User: What chemical problem does this site pose? The target is an archaeal translin family protein.

Target sequence: MNMRKELEESIDEMVEELKKREREQDELLRLTRQLVRECANAIKSIHARDRESAKRHIAKADELVEKVKALDENFERISSQALQEYVEVKVLDALVNGKELPTYKKLEVPFTVYLTGLCDVIGELRREMLESLKEGKKEDAKKYFELINDIYDSMLPLRFSNSLLPNFRRKQDVARSQVEHARSELLR

Starting binder, a 68-residue minibinder: REFDYDRDYDAIQDFLEEFAAADDLDDPDALFDDFLRANGLDDDDDPFFNDDLYFVFVKALRDYLFDQ

This is the structural model for those sequences.
Amino acid sequence: MNMRKELEESIDEMVEELKKREREQDELLRLTRQLVRECANAIKSIHARDRESAKRHIAKADELVEKVKALDENFERISSQALQEYVEVKVLDALVNGKELPTYKKLEVPFTVYLTGLCDVIGELRREMLESLKEGKKEDAKKYFELINDIYDSMLPLRFSNSLLPNFRRKQDVARSQVEHARSELLR
Amino acid sequence: REFDYDRDYDAIQDFLEEFAAADDLDDPDALFDDFLRANGLDDDDDPFFNDDLYFVFVKALRDYLFDQ
Repeated sequence: MNMRKELEESIDEMVEELKKREREQDELLRLTRQLVRECANAIKSIHARDRESAKRHIAKADELVEKVKALDENFERISSQALQEYVEVKVLDALVNGKELPTYKKLEVPFTVYLTGLCDVIGELRREMLESLKEGKKEDAKKYFELINDIYDSMLPLRFSNSLLPNFRRKQDVARSQVEHARSELLR
Repeated sequence: REFDYDRDYDAIQDFLEEFAAADDLDDPDALFDDFLRANGLDDDDDPFFNDDLYFVFVKALRDYLFDQ
């Protein structure tokens, strides 16, 4: 048959595929905004000692992450920032409750996202240390400082370019400042 | 407009000092739209730029409210 008809049929198939991808991208953007909100509220609840609210927000975040993973097979840039916040929540929750540090494999997230999330966790652990000091719980504050220091020291071998570890060096520098502040605050 | 975490975080903090309320973290979208309008960003249809900015906005809002 003529080439124009064959080309038009092929283009129609491409249009259908692009419309499907457009619907998936729109849904992914919606889910990642919801995930970011739930994670922010989970962290707020943890620091406020509101365990029931933290549990609800974390359960919702877990549900949203599974939907995000189903739509973003490659964890494109849209998902990676939301997943970074999710890492922060899951790690902070585990450590505050005396549980083992979840790995990037257990969380099923890219390790580049996991590492930037760990840098942010250091700041949240410092907030927990300060809250423990306000409550007069110096032994808890010391445990949070030990966690802060252990996480930071474990990441010291990660000396790679932004092309391999996007945004990591900047977050690592911020984390170094957080460690220095935490040490000073513990000794006051 | 190019996304810059530190610049945009600081601009958001300046905005929040004037406009944020304690319950905005539960539903930040209206406040985010106000931020976009105040900075002439409300007609940008780049989904990557808006998503990056939304992430930073929510993080800055949480930090701001926590420090109050």

Advisor: The site is mostly helical and mixes opposite charges with small nonpolar patches. The target presents basic R33, R37, R77, R127 and R170, acidic E85, E88, D120 and E124, and nonpolar L29, V36, A40 and I78. A binder has to cover those patches while finding partners for the charges around them. This one is acidic overall and makes most of its contacts through its third helix. Every structure here, like every gain or loss in binding, is a computed prediction that no measurement has confirmed.

I call the best design so far the template, and each mutant is made from it and compared with it. Substitutions are always in the binder.

User: Binder F49, in helix 3, has no lasting contact with the target. How does F49→W fare against the template?

Advisor: It is predicted to fare about equally, so the template stays. W49 finds no steady partner either, and elsewhere binder Y5 leaves target R170. A larger ring probably has little to offer at a position that does not engage the target.

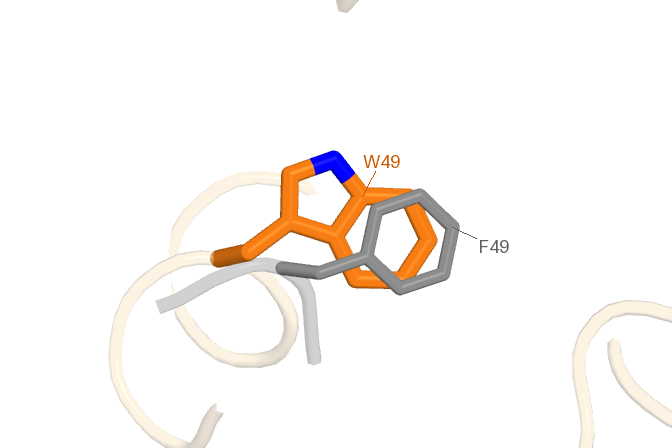
Close-up of F49→W, with no target residue near enough to draw; in these views the old side chain is gray, the new one orange and any target residues blue. Each close-up shows one of several predicted models, with close polar atoms joined by dashes; a bond that most other predictions lack is treated as absent in the text.

User: Binder K59, in helix 3, forms salt bridges with target E85, E88 and D120. Would you keep K59→L or drop it?

Advisor: Drop it; predicted binding suffers badly. The mutant has no reliable placement on the target, so its contacts cannot be read. Leucine would likely leave that cluster of carboxylates partly covered and without a positive partner, which is costly for groups that otherwise prefer water.

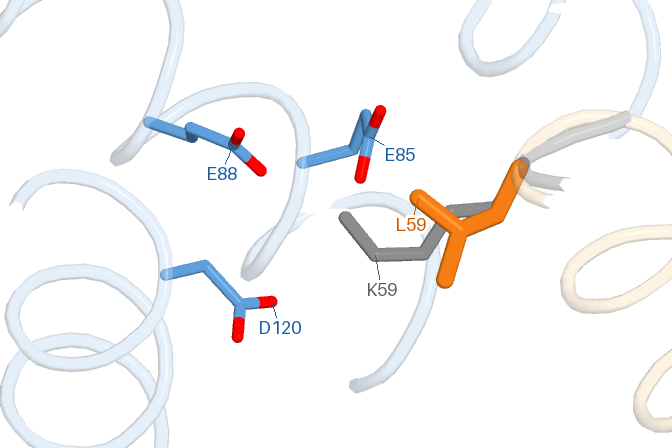
Close-up of K59→L, overlaid on the template's pose, with target E85, E88 and D120.

User: Binder L25 sits in a loop, rests against target A40, N41 and K44, and hydrogen-bonds to N41 through its backbone. Is L25→I worth pursuing?

Advisor: No, it is predicted to bind worse, and its pose is uncertain. Isoleucine is just as nonpolar but branches closer to the backbone, so this spot may depend on the particular shape of leucine.

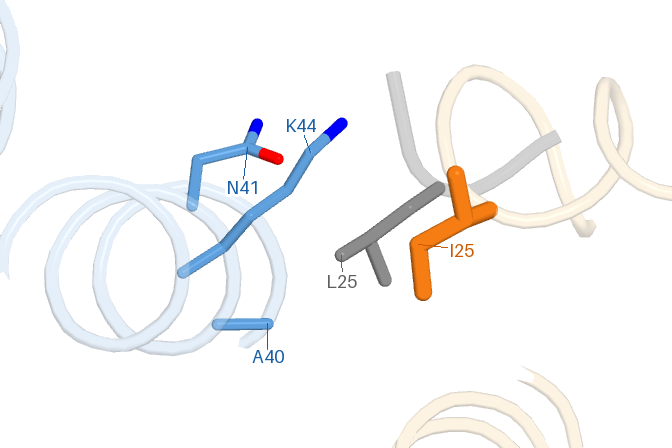
Close-up of L25→I with target A40, N41 and K44.

User: Take that same leucine together with binder P28, which lies against target R37 from helix 2. After L25→M/P28→E, does the binder attach better?

Advisor: No, it is expected to attach far less well, and no dependable pose emerges. Methionine changes the shape at position 25, while glutamate, although it could in principle pair with target R37, gives up proline's rigidity. Either could be responsible.

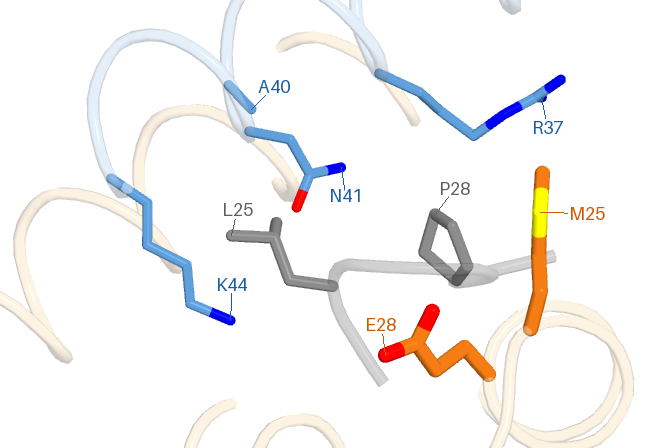
Close-up of L25→M/P28→E, overlaid on the template's pose, with target R37, A40, N41 and K44.

User: Binder D51, in helix 3, leans on target L29. Is binding impaired by D51→A?

Advisor: Not at all; predicted binding is enhanced, and this mutant becomes the template. A51 contacts target I78. Elsewhere, binder D26 gains a salt bridge with target K44, though binder R62 comes near the like-charged target R127. Binder Y5 loses target R170, binder L25 its packing against target N41, and binder Y54 its hydrogen bond to target R37.

The likely benefit is that a carboxylate no longer sits beside the target's nonpolar L29 and I78. Alanine suits such surroundings and also favors a helix.

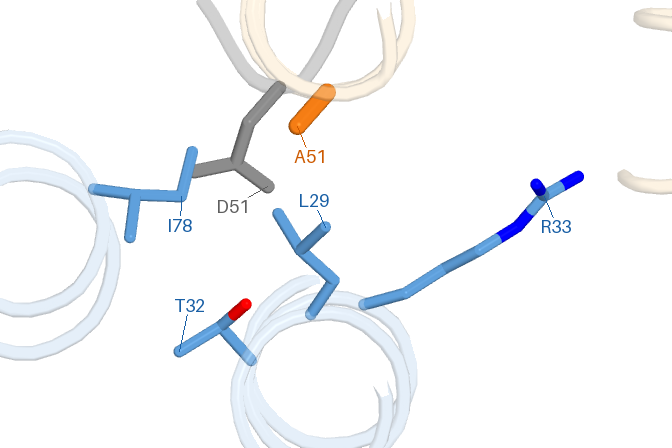
Close-up of D51→A with target L29, T32, R33 and I78.

User: Binder D29, in helix 2, has a salt bridge with target R37, and binder Y54, in helix 3, rests against target R33. How does D29→S/Y54→F fare?

Advisor: It fares far worse in the prediction, with no trustworthy pose. The pair removes a negative charge and a hydroxyl beside the target's arginines, plausibly leaving them short of polar partners. The share of each substitution is unknown.

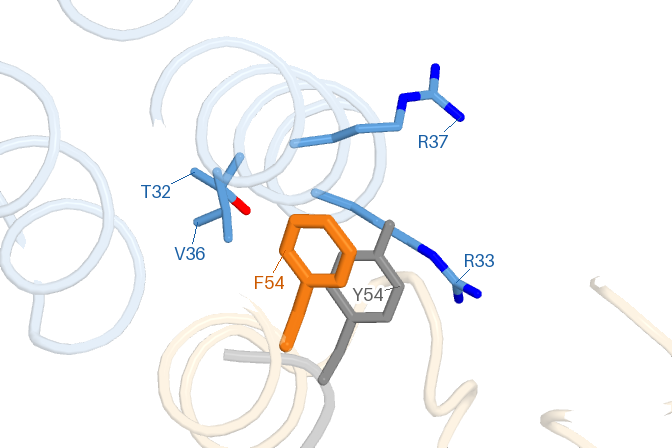
Close-up of Y54→F, overlaid on the template's pose, with target T32, R33, V36 and R37.

User: Binder V58, in helix 3, sits against target V36. Keep V58→S or drop it?

Advisor: Drop it; modelled binding suffers. S58 only grazes target V36 and A40, and binder L25 loses its contacts with target A40 and K44 and its backbone bond to N41. A smaller, polar side chain probably covers this nonpolar patch poorly, and the loop that shares the patch loosens too.

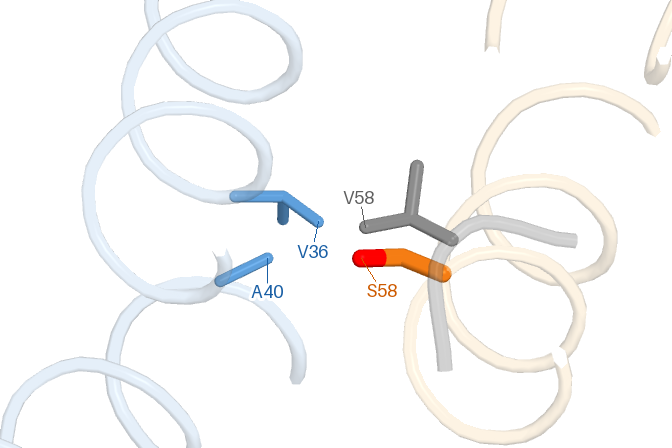
Close-up of V58→S with target V36 and A40.

User: Binder F32, in helix 2, just brushes target R33. Is F32→Y worth pursuing?

Advisor: Not for binding, which is predicted to be about unchanged, so the template stays. Y32 still only brushes R33. Binder F3, L25 and N50 gain contacts with target Q81, N41 and R33 respectively, while binder F48 and A51 lose target I78 and binder D52 loses its salt bridge with target R77. The hydroxyl seems to add little, and the other shifts may cancel.

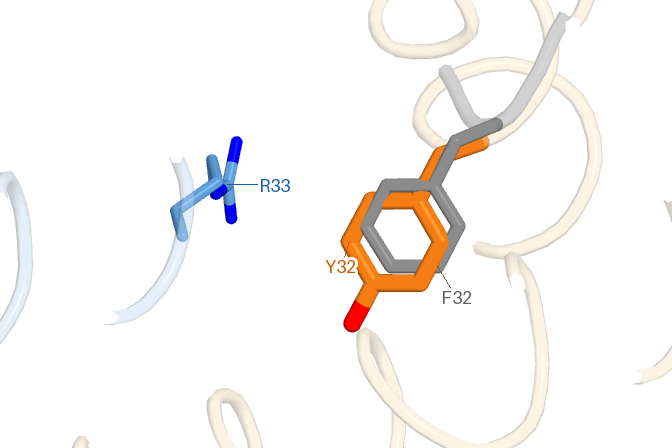
Close-up of F32→Y with target R33.

User: In helix 3, binder D52 has a salt bridge with target R77 and a hydrogen bond to Q81, and binder F66 lies against target R127 and E131. Does the binder attach better after D52→E/F66→K?

Advisor: No, it is predicted to attach much less well. E52 keeps the salt bridge and touches target I78 and Q81, but loses the hydrogen bond. K66 pairs with target E124, yet puts its positive charge beside target R127. Binder F55 gains contacts with target T32, V36 and I78, while binder L25 loses its hold on target A40, N41 and K44.

A new salt bridge evidently does not guarantee a gain. Losing the ring at position 66 could matter, but so could the longer acid at 52.

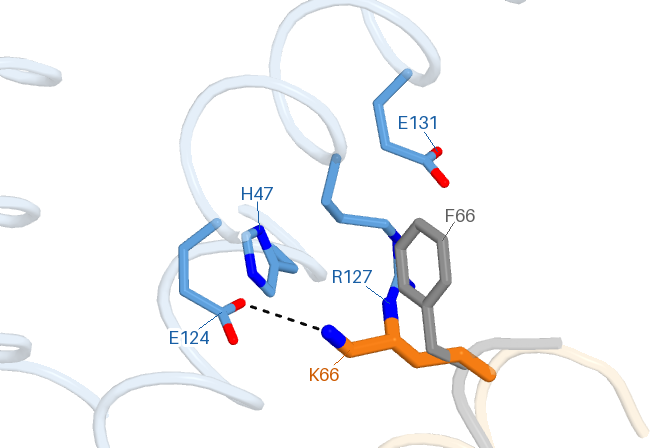
Close-up of F66→K with target H47, E124, R127 and E131.

User: Binder D63, in helix 3, forms a salt bridge with target R127. Is binding impaired by D63→A?

Advisor: Yes, the prediction has it impaired. A63 makes no lasting contact, and binder L25 loses its backbone bond to target N41. Unlike the aspartate at position 51, this one has a positive partner, which is probably why removing it costs something.

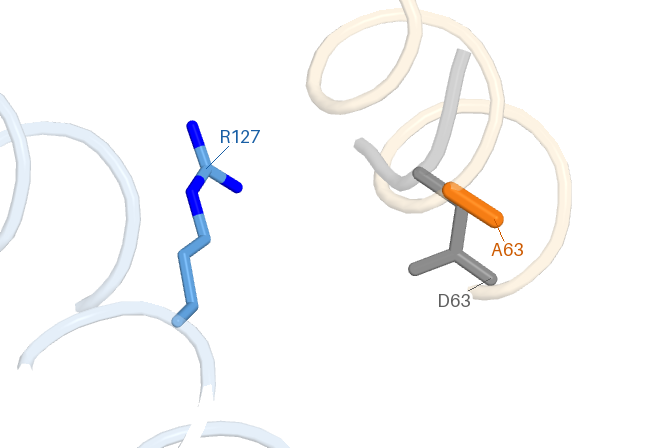
Close-up of D63→A with target R127.

User: Also in helix 3, binder F48 touches target Q25, L29 and I78, and binder F55 touches target Q81 and E85. How does F48→W/F55→W fare?

Advisor: It is predicted to fare better and becomes the template. W48 holds on to target I78. W55 keeps target Q81 and E85, reaches V36, and hydrogen-bonds to E85. Binder L25 also settles against target N41 again.

Tryptophan offers a broad nonpolar face plus a ring NH, which seems apt where a valine neighbors a glutamate. Still, the substitutions come together, so neither can take the credit alone.

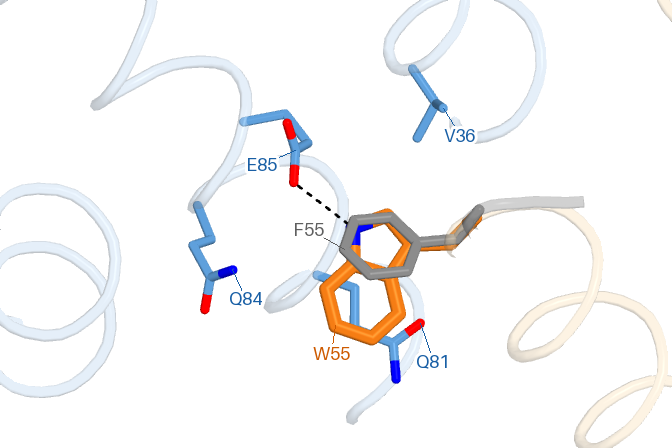
Close-up of F55→W with target V36, Q81, Q84 and E85.

User: Binder D14, in helix 1, has no steady contact with the target. Keep D14→A or drop it?

Advisor: Keep it; predicted binding improves, making this the template. A14 has no steady contact either, although binder Y54 regains its hydrogen bond to target R37. The contacts at position 14 do not explain the gain. Alanine may steady the helix or ease repulsion within a very acidic binder.

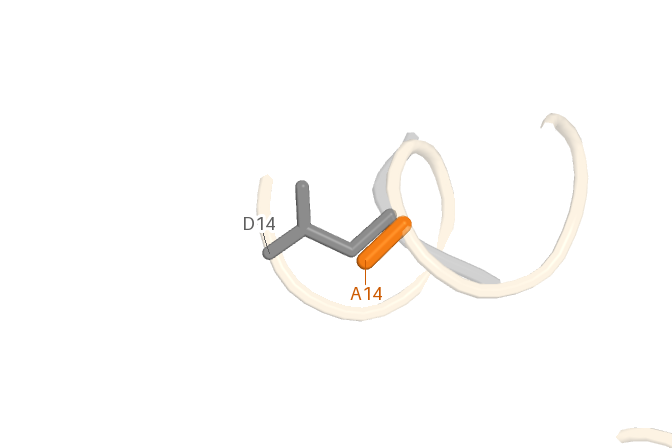
Close-up of D14→A, with no target residue near enough to draw.

User: Binder D6, in helix 1, pairs with target R170, and binder W55 has its contacts with target V36, Q81 and E85. Is D6→W/W55→L worth pursuing?

Advisor: No, it is expected to bind far worse, and the pose shifts. W6 lies against target N167, R170 and K171 and hydrogen-bonds to the backbone of N167. L55 touches target V36, Q81, A82 and E85 but cannot donate a side-chain hydrogen bond. Binder F3 and Y5 pick up target Q81, and Y5 also bonds to target K171, while binder L25 comes away from target A40 and N41.

The new contacts apparently fail to make up for the lost salt bridge, hydrogen bond and loop contacts, though the two substitutions cannot be separated.

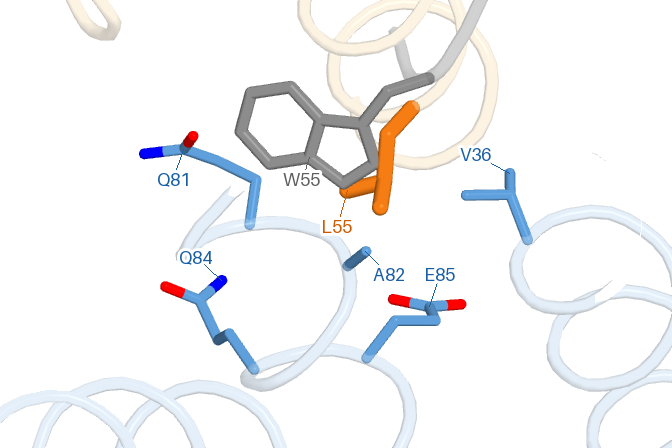
Close-up of W55→L with target V36, Q81, A82, Q84 and E85.

User: Binder V58 covers target V36, and binder D63 pairs with target R127 while lying near the like-charged E124. Does the binder attach better after V58→A/D63→F?

Advisor: No, modelled attachment is far weaker, and the pose is unreliable. This fits the single substitutions at both positions: again the side chain over target V36 shrinks, and again target R127 loses an acidic partner. Any relief from repulsion with target E124 seems insufficient.

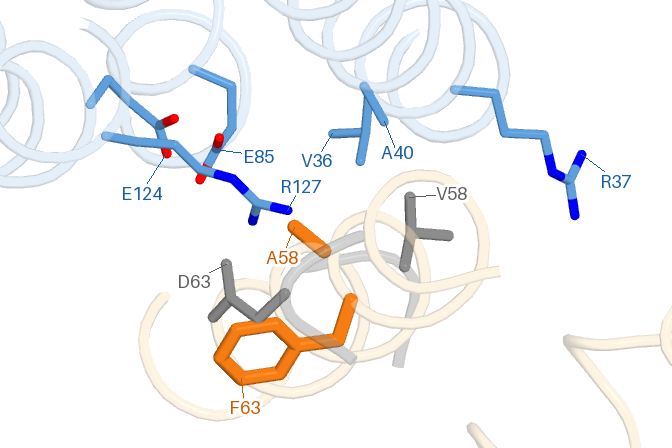
Close-up of V58→A/D63→F with target V36, R37, A40, E85, E124 and R127.

User: In helix 3, binder P47 rests on target L29, and binder F66 on target H47, R127 and E131. Is binding impaired by P47→I/F66→D?

Advisor: Yes, severely, according to the prediction. I47 touches target Q25 instead of L29. D66 forms a salt bridge with target R127 but gives up H47 and E131. Binder D29 loses a salt bridge with target R33, and binder W48 loses target Q25 and L29, both of which it touches in the current template.

Both charges tried at position 66 make a salt bridge within a poorer mutant, suggesting that the ring's broad coverage matters more. Each comes with a second substitution, however, so this remains tentative.

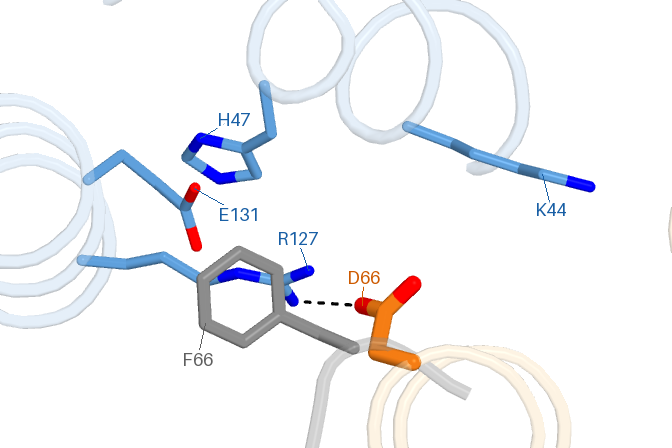
Close-up of F66→D with target K44, H47, R127 and E131.

User: Binder D67, at the end of helix 3, only skims target R127 in this template. How does D67→T fare?

Advisor: It fares worse in the prediction. T67 has no steady contact. Binder L25 loses its packing against target N41, binder Y54 its hydrogen bond to target R37, and binder R62 its contact with target A40. Charges attract at a distance, so the aspartate may help near R127 even without a firm salt bridge.

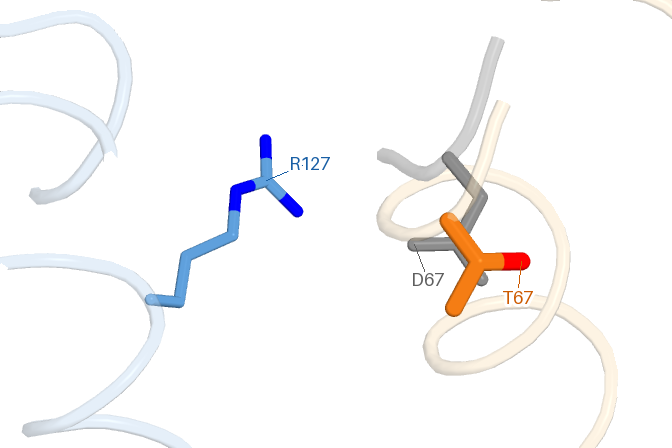
Close-up of D67→T with target R127.

User: And D67→S, replacing the same aspartate beside target R127: keep it or drop it?

Advisor: Drop it; computed binding suffers. S67 also lacks a steady partner, and the same contacts disappear elsewhere. Since branched and unbranched replacements behave alike, the missing charge is a likelier cause than shape.

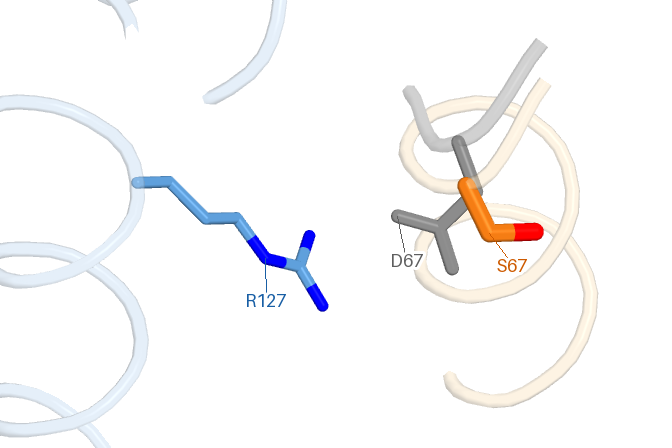
Close-up of D67→S with target R127.

User: Which design comes out best overall?

Advisor: The one carrying D14→A/F48→W/D51→A/F55→W. It is predicted to bind far better than the starting binder, and its modelled interface is confident.

Final sequence: REFDYDRDYDAIQAFLEEFAAADDLDDPDALFDDFLRANGLDDDDDPWFNADLYWVFVKALRDYLFDQ

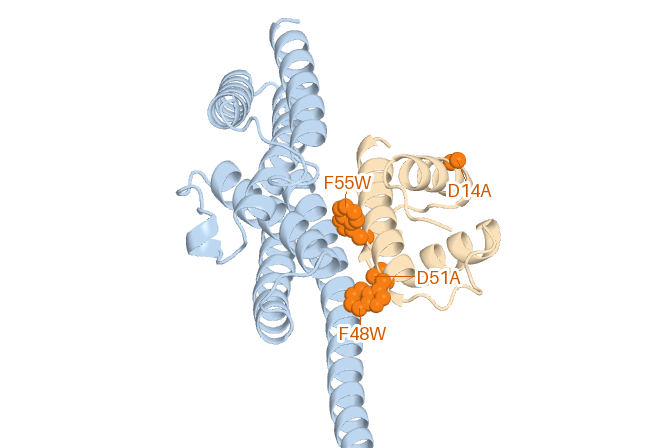
The whole final complex, with the target pale blue, the binder pale orange and the side chains that differ from the start as orange spheres.

User: So what does this target want from a binder?

Advisor: The predictions favor a helix that matches charges locally and covers the nonpolar patches between them. On the binder, that means a positive K59 facing target E85, E88 and D120, and acidic D63 and D67 near target R127. Binder D6, D29 and D52 supply acids for target R170, R33/R37 and R77, and binder R62 pairs with target E88 and E124, although none of these is tested alone.

For the nonpolar patches, they favor binder V58 over target V36, leucine at loop position 25 against target A40, N41 and K44, and a small, uncharged residue at 51. Tryptophans at 48 and 55 are favored as a pair, and the rings of binder Y54 and F66 look worth retaining, on less direct evidence. Away from the interface, alanine is preferred to aspartate at 14.

They argue against removing charges that have partners, placing an acid beside target L29 and I78, shrinking position 58, or reshaping position 25. Larger rings at 32 and 49 bring no predicted gain, and a new salt bridge is no sign of progress if established contacts are lost along the way.